# Shaping a nanobody against a GGDEF domain-containing protein

A threonine in a β-strand lies at the heart of this binding site, among hydrophobic side chains and charged helices. The target is a GGDEF domain-containing protein from Sulfolobaceae, possibly just one domain of it, and the binder is a 124-residue nanobody. All structures and effects described here are model predictions, and none was tested experimentally.

Target sequence: MDGIKAGLLKLKEITQDVKVFRFEDQYTLVGIAKVGCRDKSKIVDAVLDEVYKHGDEFNLTILLLTRDSFEKIKDSLGEDITERVLAGSEEVL

Starting nanobody: QVQLQESGGGLVQAGGSLRLSCTVSGRLSKTSAVGWFRQAAGKGREFVAAMIWSIDSTYHTDSVKGRFTISKDSAKNTMYLQMNSLKPEDTAVYYCAHSPFLRFQGRSEKYDNWGQGTQVTVSS

A model of the two together, with the target as the first chain:
Amino acid sequence: MDGIKAGLLKLKEITQDVKVFRFEDQYTLVGIAKVGCRDKSKIVDAVLDEVYKHGDEFNLTILLLTRDSFEKIKDSLGEDITERVLAGSEEVL
Amino acid sequence: QVQLQESGGGLVQAGGSLRLSCTVSGRLSKTSAVGWFRQAAGKGREFVAAMIWSIDSTYHTDSVKGRFTISKDSAKNTMYLQMNSLKPEDTAVYYCAHSPFLRFQGRSEKYDNWGQGTQVTVSS
């Protein structure tokens, strides 16, 4: 969870609206923006670099979505664990 | 049981354009990712571009950004790669691939299903 929290906080430097979801052993880190991001690959790399500082044990995907795209897919992402991750209380198991 | 079939490869002069197609058979979900990889002779598979099938979220590697565009036609269950301003270094076998859950970030081992590949050759 330390790595996921670090990744979430790094993404928050880039976009204000961030979430993390869990489905089984898969984590999905979402940044939500009003317009499409032109430099998605650079943002993803920066977030992954931050996560990897804490170990590389997560099945992690990073999505940069518009609000409309997020609303279409959000119910397929599993449990929203954003608040638990930010509080540091989510057990990774 | 997702199956993929590429088409549209061929020989083209530098500066030219080519459109690859990837026809998908089988069930795709809201979280399916479909993408393009390429493999030049003597090299490993390199990520080119991918999209999440259900939404307008696409990702291109830096070397093709602005030249290649990934898109889809949902009615035909077909993904496309429009390749413009082709260079000799774009010469490769191009593969389309599918991942059932959001394996969007370019790692070939995260894709479960692959097409047979289509050769693109760009002459100088």
């Amino acid at each position: 969870m330390d790595g996921i929290k670090a990744g979430l906080l790094k993404l928050k430097e880039i976009t204000q609206d961030v979430k993390v979801f869990r489905f089984e052993d898969q984590y999905t880190l979402v940044g939500i923006a009003k317009v499409g991001c032109r430099d998605k690959s650079k943002i993803v790399d920066a977030v992954l670099d931050e996560v990897y500082k804490h170990g590389d044990e997560f099945n992690l995907t990073i999505l940069l979505l518009t609000r409309d795209s997020f609303e279409k897919i959000k119910d397929s992402l599993g449990e929203d664990i954003t608040e638990r991750v930010l509080a540091g209380s989510e057990e990774v198991l | 049981q997702v199956q993929l079939q590429e088409s549209g490869g061929g020989l083209v002069q530098a500066g030219g354009s080519l459109r690859l197609s990837c026809t998908v058979s089988g069930r795709l979900s809201k979280t399916s990712a479909v993408g393009w990889f390429r493999q030049a002779a003597g090299k490993g598979r390199e990520f080119v571009a991918a999209m999440i099938w259900s939404i307008d979220s696409t990702y291109h590697t830096d070397s093709v950004k602005g030249r290649f565009t990934i898109s889809k036609d949902s009615a035909k269950n077909t993904m496309y790669l429009q390749m413009n301003s082709l260079k000799p270094e774009d010469t490769a076998v191009y593969y389309c691939a599918h991942s059932p859950f959001l394996r969007f970030q370019g790692r070939s081992e995260k894709y479960d299903n692959w097409g047979q590949g289509t050769q693109v050759t760009v002459s100088s």

Numbering runs sequentially along each chain, without an antibody scheme, and residues belong to the binder unless labelled as the target's. Initially, CDR3 lay against target F23, Q26 and T61, while CDR2 reached target L63, L65 and the neighbouring helices. Each design was compared with the parent sequence, meaning the best one so far.

## 1. I52W, D56H and R103Y

Predicted binding after I52W, D56H and R103Y deteriorated sharply, and the parent sequence was kept. I52 had packed against target L63, R103 had hydrogen-bonded to target Q26, and D56 had only grazed the site. Tryptophan may have been too bulky, but without a reliable pose the cause remained open.

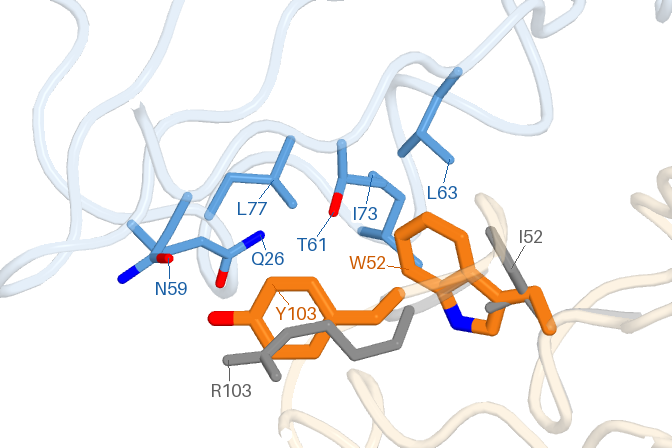
I52W and R103Y near target Q26, T61 and L63, with old side chains gray, new ones orange and target residues blue. In every panel, a dashed line is a polar contact in that particular model; only those that persist from model to model count as bonds in the text.

## 2. F101Q and Q105F

The F101Q and Q105F changes were predicted to hurt binding and were discarded. F101 had rested on target F23 and Q26, while Q105 had packed on target V44 and I62 and hydrogen-bonded to the latter's backbone. No dependable complex emerged. Trading aromatic and polar character may have mismatched either position.

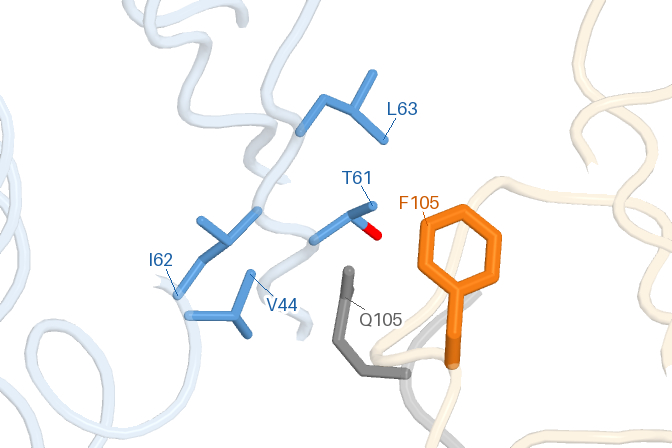
Q105F beside target V44, T61, I62 and L63.

## 3. S54H and F101V

The design with S54H and F101V was predicted to bind far less tightly than the parent sequence, which stayed. S54 had scarcely reached target I73. Valine offers much less surface than phenylalanine for covering target F23, a possible explanation, although the new pose was too uncertain to check.

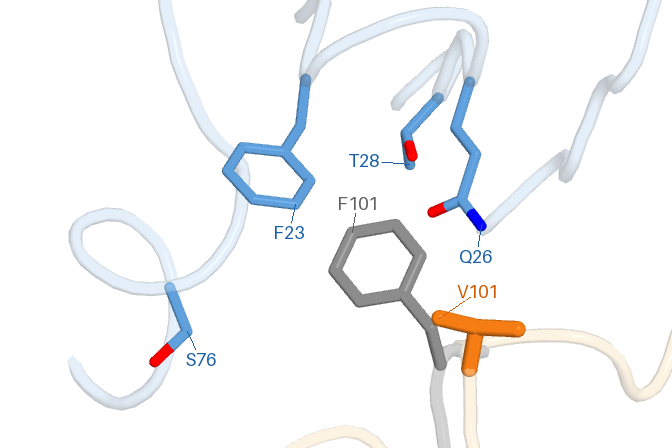
F101V near target F23, Q26 and T28.

## 4. F101Y, L102P and F104L

Predicted binding after F101Y, L102P and F104L improved, and this design became the parent sequence. Y101 preserved the aromatic packing on target F23 and Q26. P102 still lay against target T61, but its backbone hydrogen bond moved from that residue to target Q26. Whereas F104 had made little contact, L104 bonded to target T61 through its backbone and packed on target L63.

Proline restricts backbone motion, and leucine is smaller than phenylalanine, so together they may have seated the loop better along the strand. No single change could be credited.

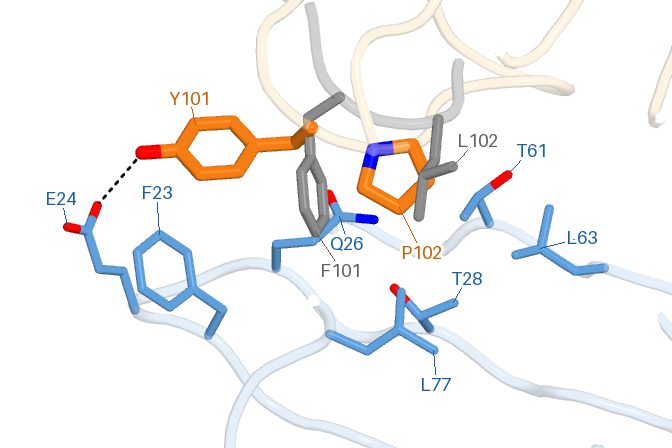
L102P and F101Y with target F23, Q26, T61 and L77.

## 5. D56E and S57E

The D56E and S57E changes helped predicted binding and were both carried forward. S57 had only brushed target L63 and L65. The longer E57 packed on target L65 and K40 and formed a salt bridge with that lysine, while I55 regained packing on target L65 that the preceding design had lost. Because E56 made no lasting contact, E57 was the likelier contributor: glutamate offers both a short nonpolar stem and a complementary charge.

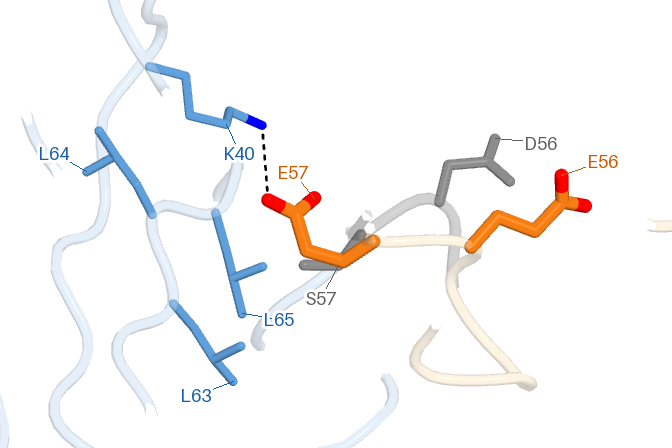
S57E and D56E near target K40, L63 and L65.

## 6. Y101N and R103F

The design with Y101N and R103F was expected to bind less tightly and was set aside. In the current parent sequence, Y101 packed on target F23 and hydrogen-bonded to target E24; N101 engaged only target Q26. F103 gave up arginine's hydrogen bond to target Q26 and found little to pack against. Framework K65 also lost its links to target S41 and D45. The ring removed at 101 was apparently not made up for by one at 103.

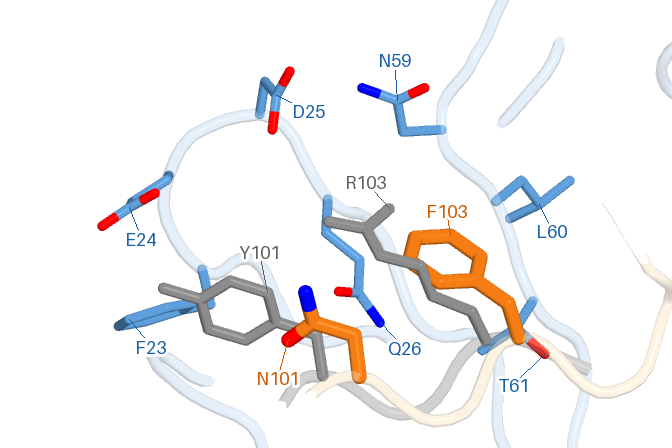
R103F and Y101N near target F23, E24, Q26 and T61.

## 7. L104Q and R107I

Modelled binding after L104Q and R107I deteriorated, leaving the parent sequence in place. Q104 still touched target L63 but lost leucine's packing and backbone hydrogen bond at target T61. I107 gave up arginine's faint contact with target N59. The binder shifted, gaining a hydrogen bond from E57 to target S69 but losing that from Y59 to target D45. A polar side chain at 104 may have anchored the loop less well.

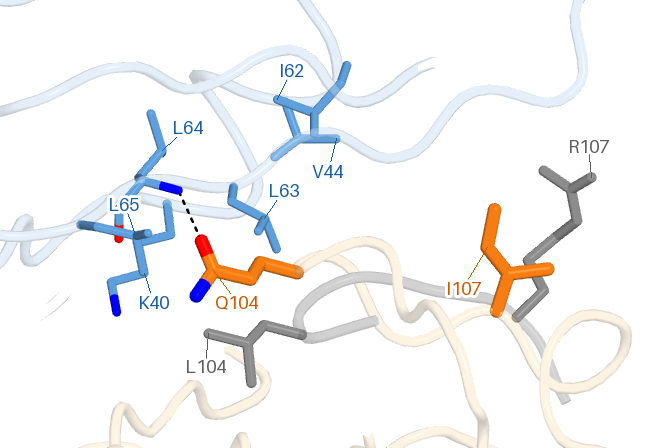
L104Q and R107I, with the old binder laid onto the new pose and target K40, V44, L63 and L65 drawn.

## 8. P102L and R103Y

The P102L and R103Y changes hurt predicted binding and were dropped. L102 retained the backbone hydrogen bond that P102 now made to target T61, and it also reached target I73. Y103, however, lost the bond to target Q26 and hardly engaged the surface, much like F103 earlier. T31 and I55 lost packing on target S76 and L65, respectively. Either the ring or the loss of proline's rigidity could have been responsible.

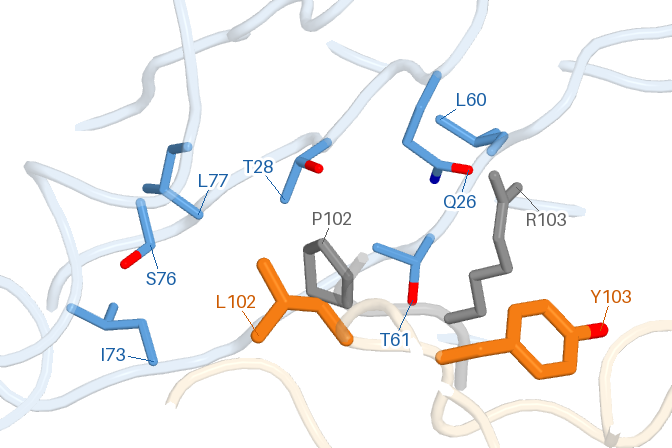
P102L and R103Y with target Q26, T61 and I73.

## 9. I55V, Y101F and R107P

The design with I55V, Y101F and R107P was predicted to bind less tightly than the parent sequence and was not kept. I55 had spanned target L65, S69, K72 and I73. The shorter valine reached only target S69 and K72, missing the hydrophobic partners. F101 stayed on target F23 but lacked the hydroxyl to bond with target E24, and P107 made no steady contact. Reduced hydrophobic burial plausibly contributed.

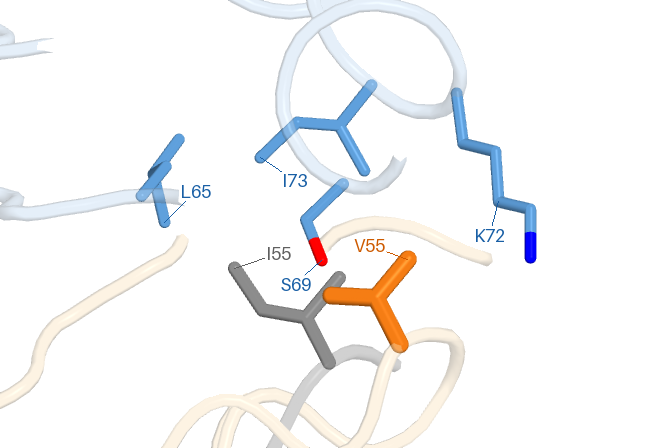
I55V among target L65, S69, K72 and I73.

## 10. S54T, P102L and Q105M

Computed binding after S54T, P102L and Q105M deteriorated greatly, so the parent sequence stood. T54 stayed clear of the target, and L102 kept the backbone bond to target T61. M105 packed on target V44 and L48 but lost glutamine's hydrogen bond to the backbone of target I62. L104 also lost its bond to target T61. Extra nonpolar contact seemed a poor exchange for hydrogen bonding along the strand.

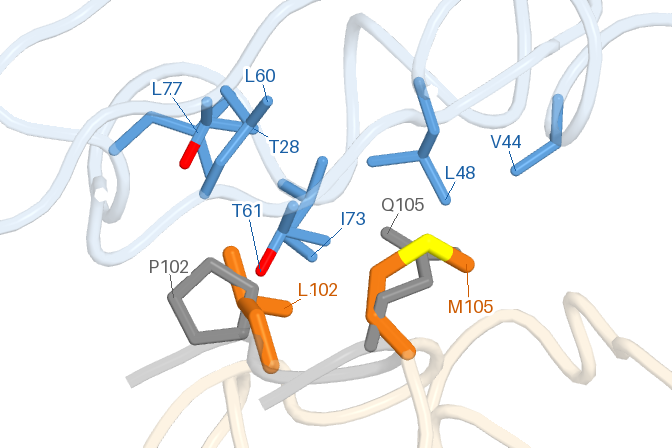
Q105M and P102L near target V44, L48 and T61.

## 11. S54N, Y101H and P102S

The S54N, Y101H and P102S changes were predicted to hurt binding severely and were discarded. The model could not place this binder with confidence. A smaller, more polar ring facing target F23 and a more flexible residue beside target T61 might have loosened CDR3, although an effect of N54 could not be excluded.

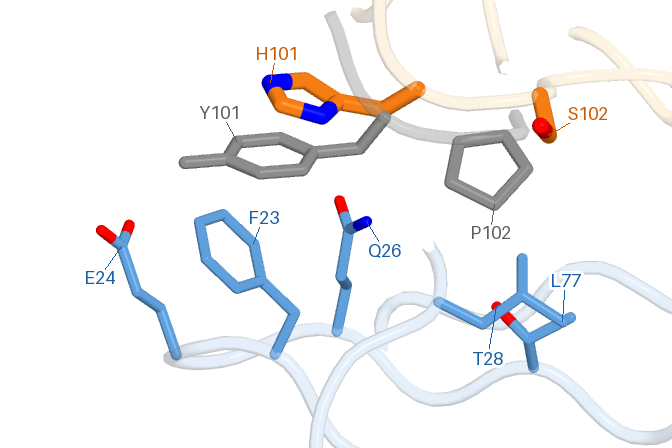
P102S and Y101H near target F23, E24 and Q26.

## 12. T31L, I55T and Q105I

The design with T31L, I55T and Q105I was expected to bind far less tightly, and the parent sequence was retained. T31 had rested on target S76. Threonine at 55 reduced the nonpolar surface available to target L65 and I73, and isoleucine at 105 removed the amide able to bond with the target backbone. With no trustworthy pose, these explanations remained tentative.

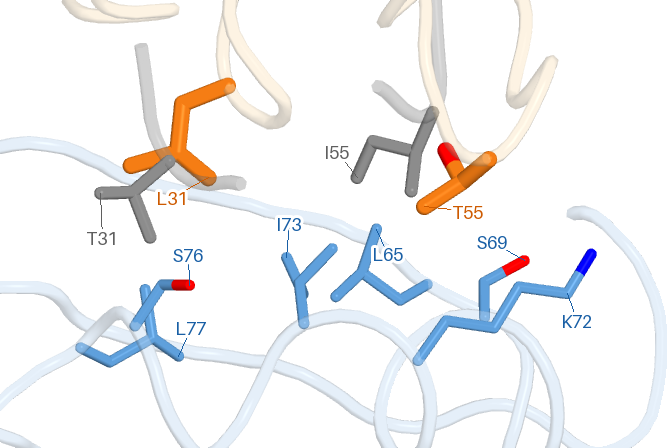
I55T and T31L near target L65, I73 and S76.

## 13. A33T, S99A and R103N

Predicted binding after A33T, S99A and R103N improved, making this the new parent sequence. Positions 33 and 99 had no steady target contact before or after. N103 replaced arginine's hydrogen bond to target Q26 with a backbone bond to target T61. Meanwhile, Y101 gained packing on target T28 and hydrogen bonds to both that residue and the backbone of target L77. The compact asparagine may have let CDR3 settle, although T33 or A99 could have shaped the loop indirectly.

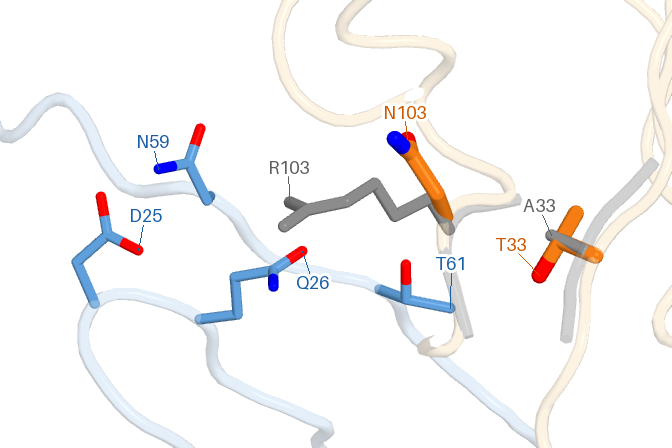
R103N and A33T with target D25, Q26, N59 and T61.

## 14. Y101K, N103P and R107S

The Y101K, N103P and R107S changes hurt predicted binding badly and were abandoned. Each replaced a residue that was now well engaged: Y101 lay among target F23, Q26, T28 and L77, N103 bonded to target T61, and R107 packed and hydrogen-bonded at target F58 and N59. No credible pose was found. Lysine lacks a ring, proline lacks a backbone NH and serine lacks arginine's reach, so any of them might have contributed.

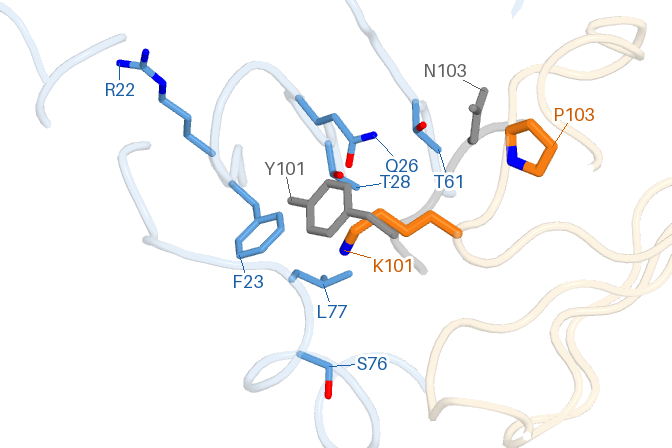
Y101K and N103P near target F23, T28, T61 and L77.

## 15. K30I and T31I

The design with K30I and T31I was predicted to bind about as tightly as the parent sequence, which was kept. I30 packed on target K72, which lysine had only skimmed. I31 added target I73 to the existing contact with target S76. This part of CDR1 evidently tolerated hydrophobic side chains, but the added contacts brought no clear benefit.

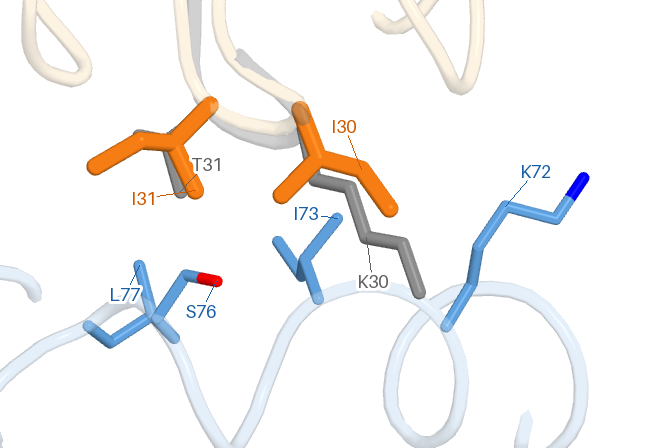
T31I and K30I beside target K72, I73 and S76.

## 16. Y101F and L104F

Modelled binding after Y101F and L104F deteriorated sharply, and neither change was retained. F101 still packed on target F23 and L77 but lost the hydrogen bonds to target T28 and the L77 backbone. F104 touched target L63 but surrendered leucine's packing and backbone bond at target T61. Y59 and K65 also lost their links to target D45. The missing hydroxyl and the bulkier residue at 104 may both have unsettled the interface.

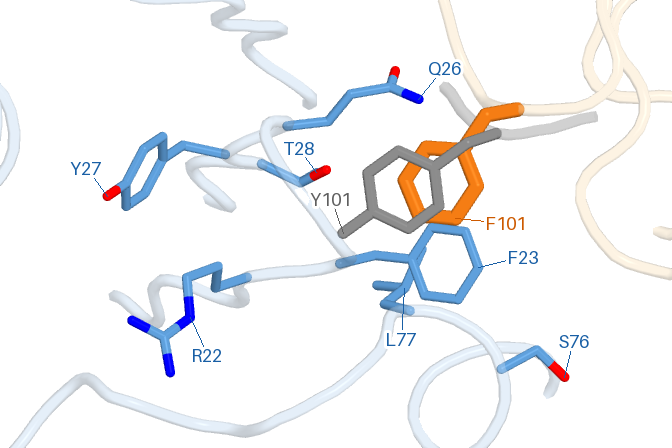
Y101F among target F23, Q26, T28 and L77.

## 17. I55M and Y59W

The I55M and Y59W changes were predicted to hurt binding, so the parent sequence remained. M55 kept most of isoleucine's partners but missed target K72. Y59 had packed on target V44 and L48 and hydrogen-bonded to target D45. W59 lay against target S41, V44 and D45, without the L48 contact or the hydrogen bond. Tyrosine's shape and hydroxyl appeared to suit this helix better, although methionine's flexibility could also have mattered.

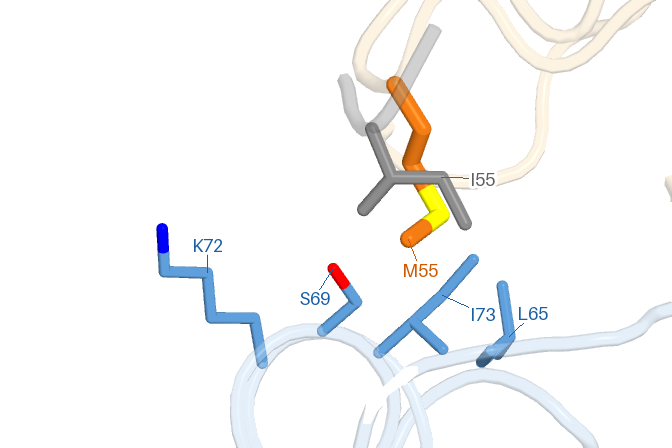
I55M among target L65, S69, K72 and I73.

## 18. Y59M, Y101F and R107Y

The design with Y59M, Y101F and R107Y was expected to bind far less tightly and was discarded. M59 touched only target S41, F101 again lacked tyrosine's hydrogen bonds, and Y107 lost arginine's hold on target F58 and N59. The backbone bond from N103 to target T61 also disappeared. Removing polar anchors across both loops probably explained the size of the loss.

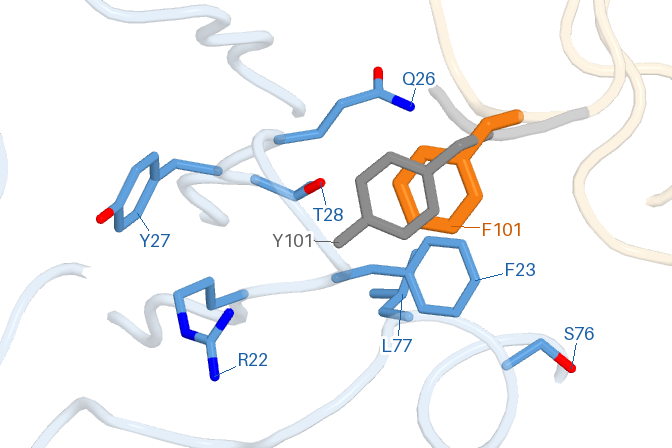
Y101F with target F23, Q26, T28 and L77.

## 19. T31I, Y59D and Y101F

Predicted binding after T31I, Y59D and Y101F deteriorated greatly, and the parent sequence was kept. I31 packed on target I73 and S76, as it had in design 15 without apparent harm, which pointed to the other changes. D59 lost all of tyrosine's steady contacts and may have been repelled by target D45. F101 lost the hydroxyl's bonds, and N103 and L104 both let go of their backbone bonds to target T61.

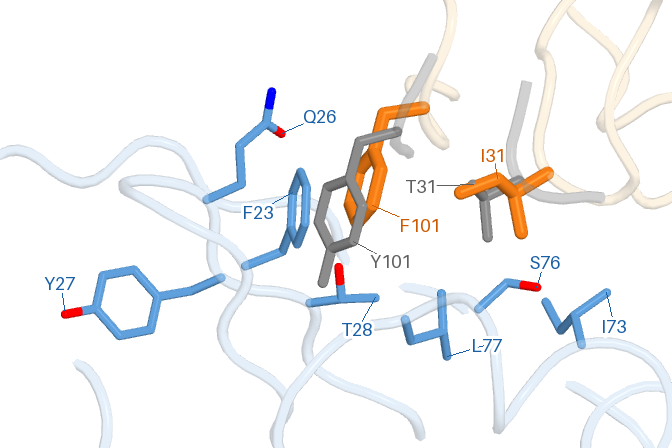
Y101F and T31I near target F23, T28, I73, S76 and L77.

## What the target wants from a binder

Design 13 was the best overall, with a confidently modelled interface and far better predicted binding than the starting nanobody. It carried A33T, D56E, S57E, S99A, F101Y, L102P, R103N and F104L.

Final sequence: QVQLQESGGGLVQAGGSLRLSCTVSGRLSKTSTVGWFRQAAGKGREFVAAMIWSIEETYHTDSVKGRFTISKDSAKNTMYLQMNSLKPEDTAVYYCAHAPYPNLQGRSEKYDNWGQGTQVTVSS

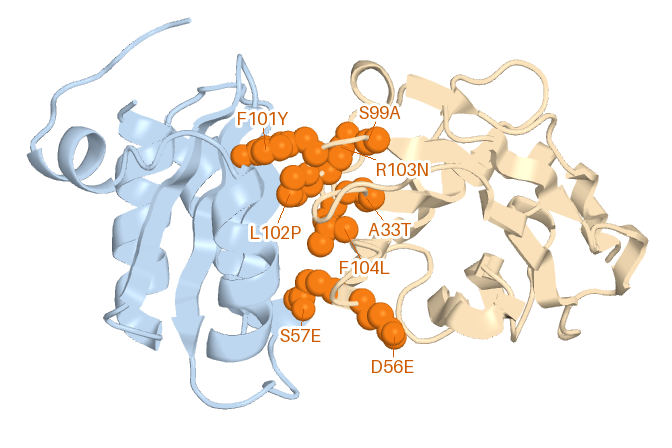
The final complex, with the target pale blue, the binder pale orange and side chains that differ from the start shown as orange spheres.

The predictions favored a CDR3 whose backbone hydrogen-bonded to target T61, supported by rigid P102, compact N103 and aliphatic L104. Position 101 suited tyrosine, with its ring against target F23 and hydrogen bonds to target T28 and the L77 backbone. Q105 rested on target L48, while the long, basic R107 and K110 reached target N59 and its surroundings.

In CDR2, the models favored isoleucine at 52 and 55 against target L63, L65 and I73, glutamate at 57 opposite target K40, and tyrosine at 59 to cover target V44 and L48 while bonding to target D45. Framework K65 added a salt bridge to that aspartate.

The predictions argued against aromatic rings at 103 to 105, shorter side chains at 55, and replacing either interface tyrosine. Extra hydrophobic contact at 30 and 31 offered no clear gain. Since every design combined changes, these preferences were inferred from groups rather than from isolated substitutions.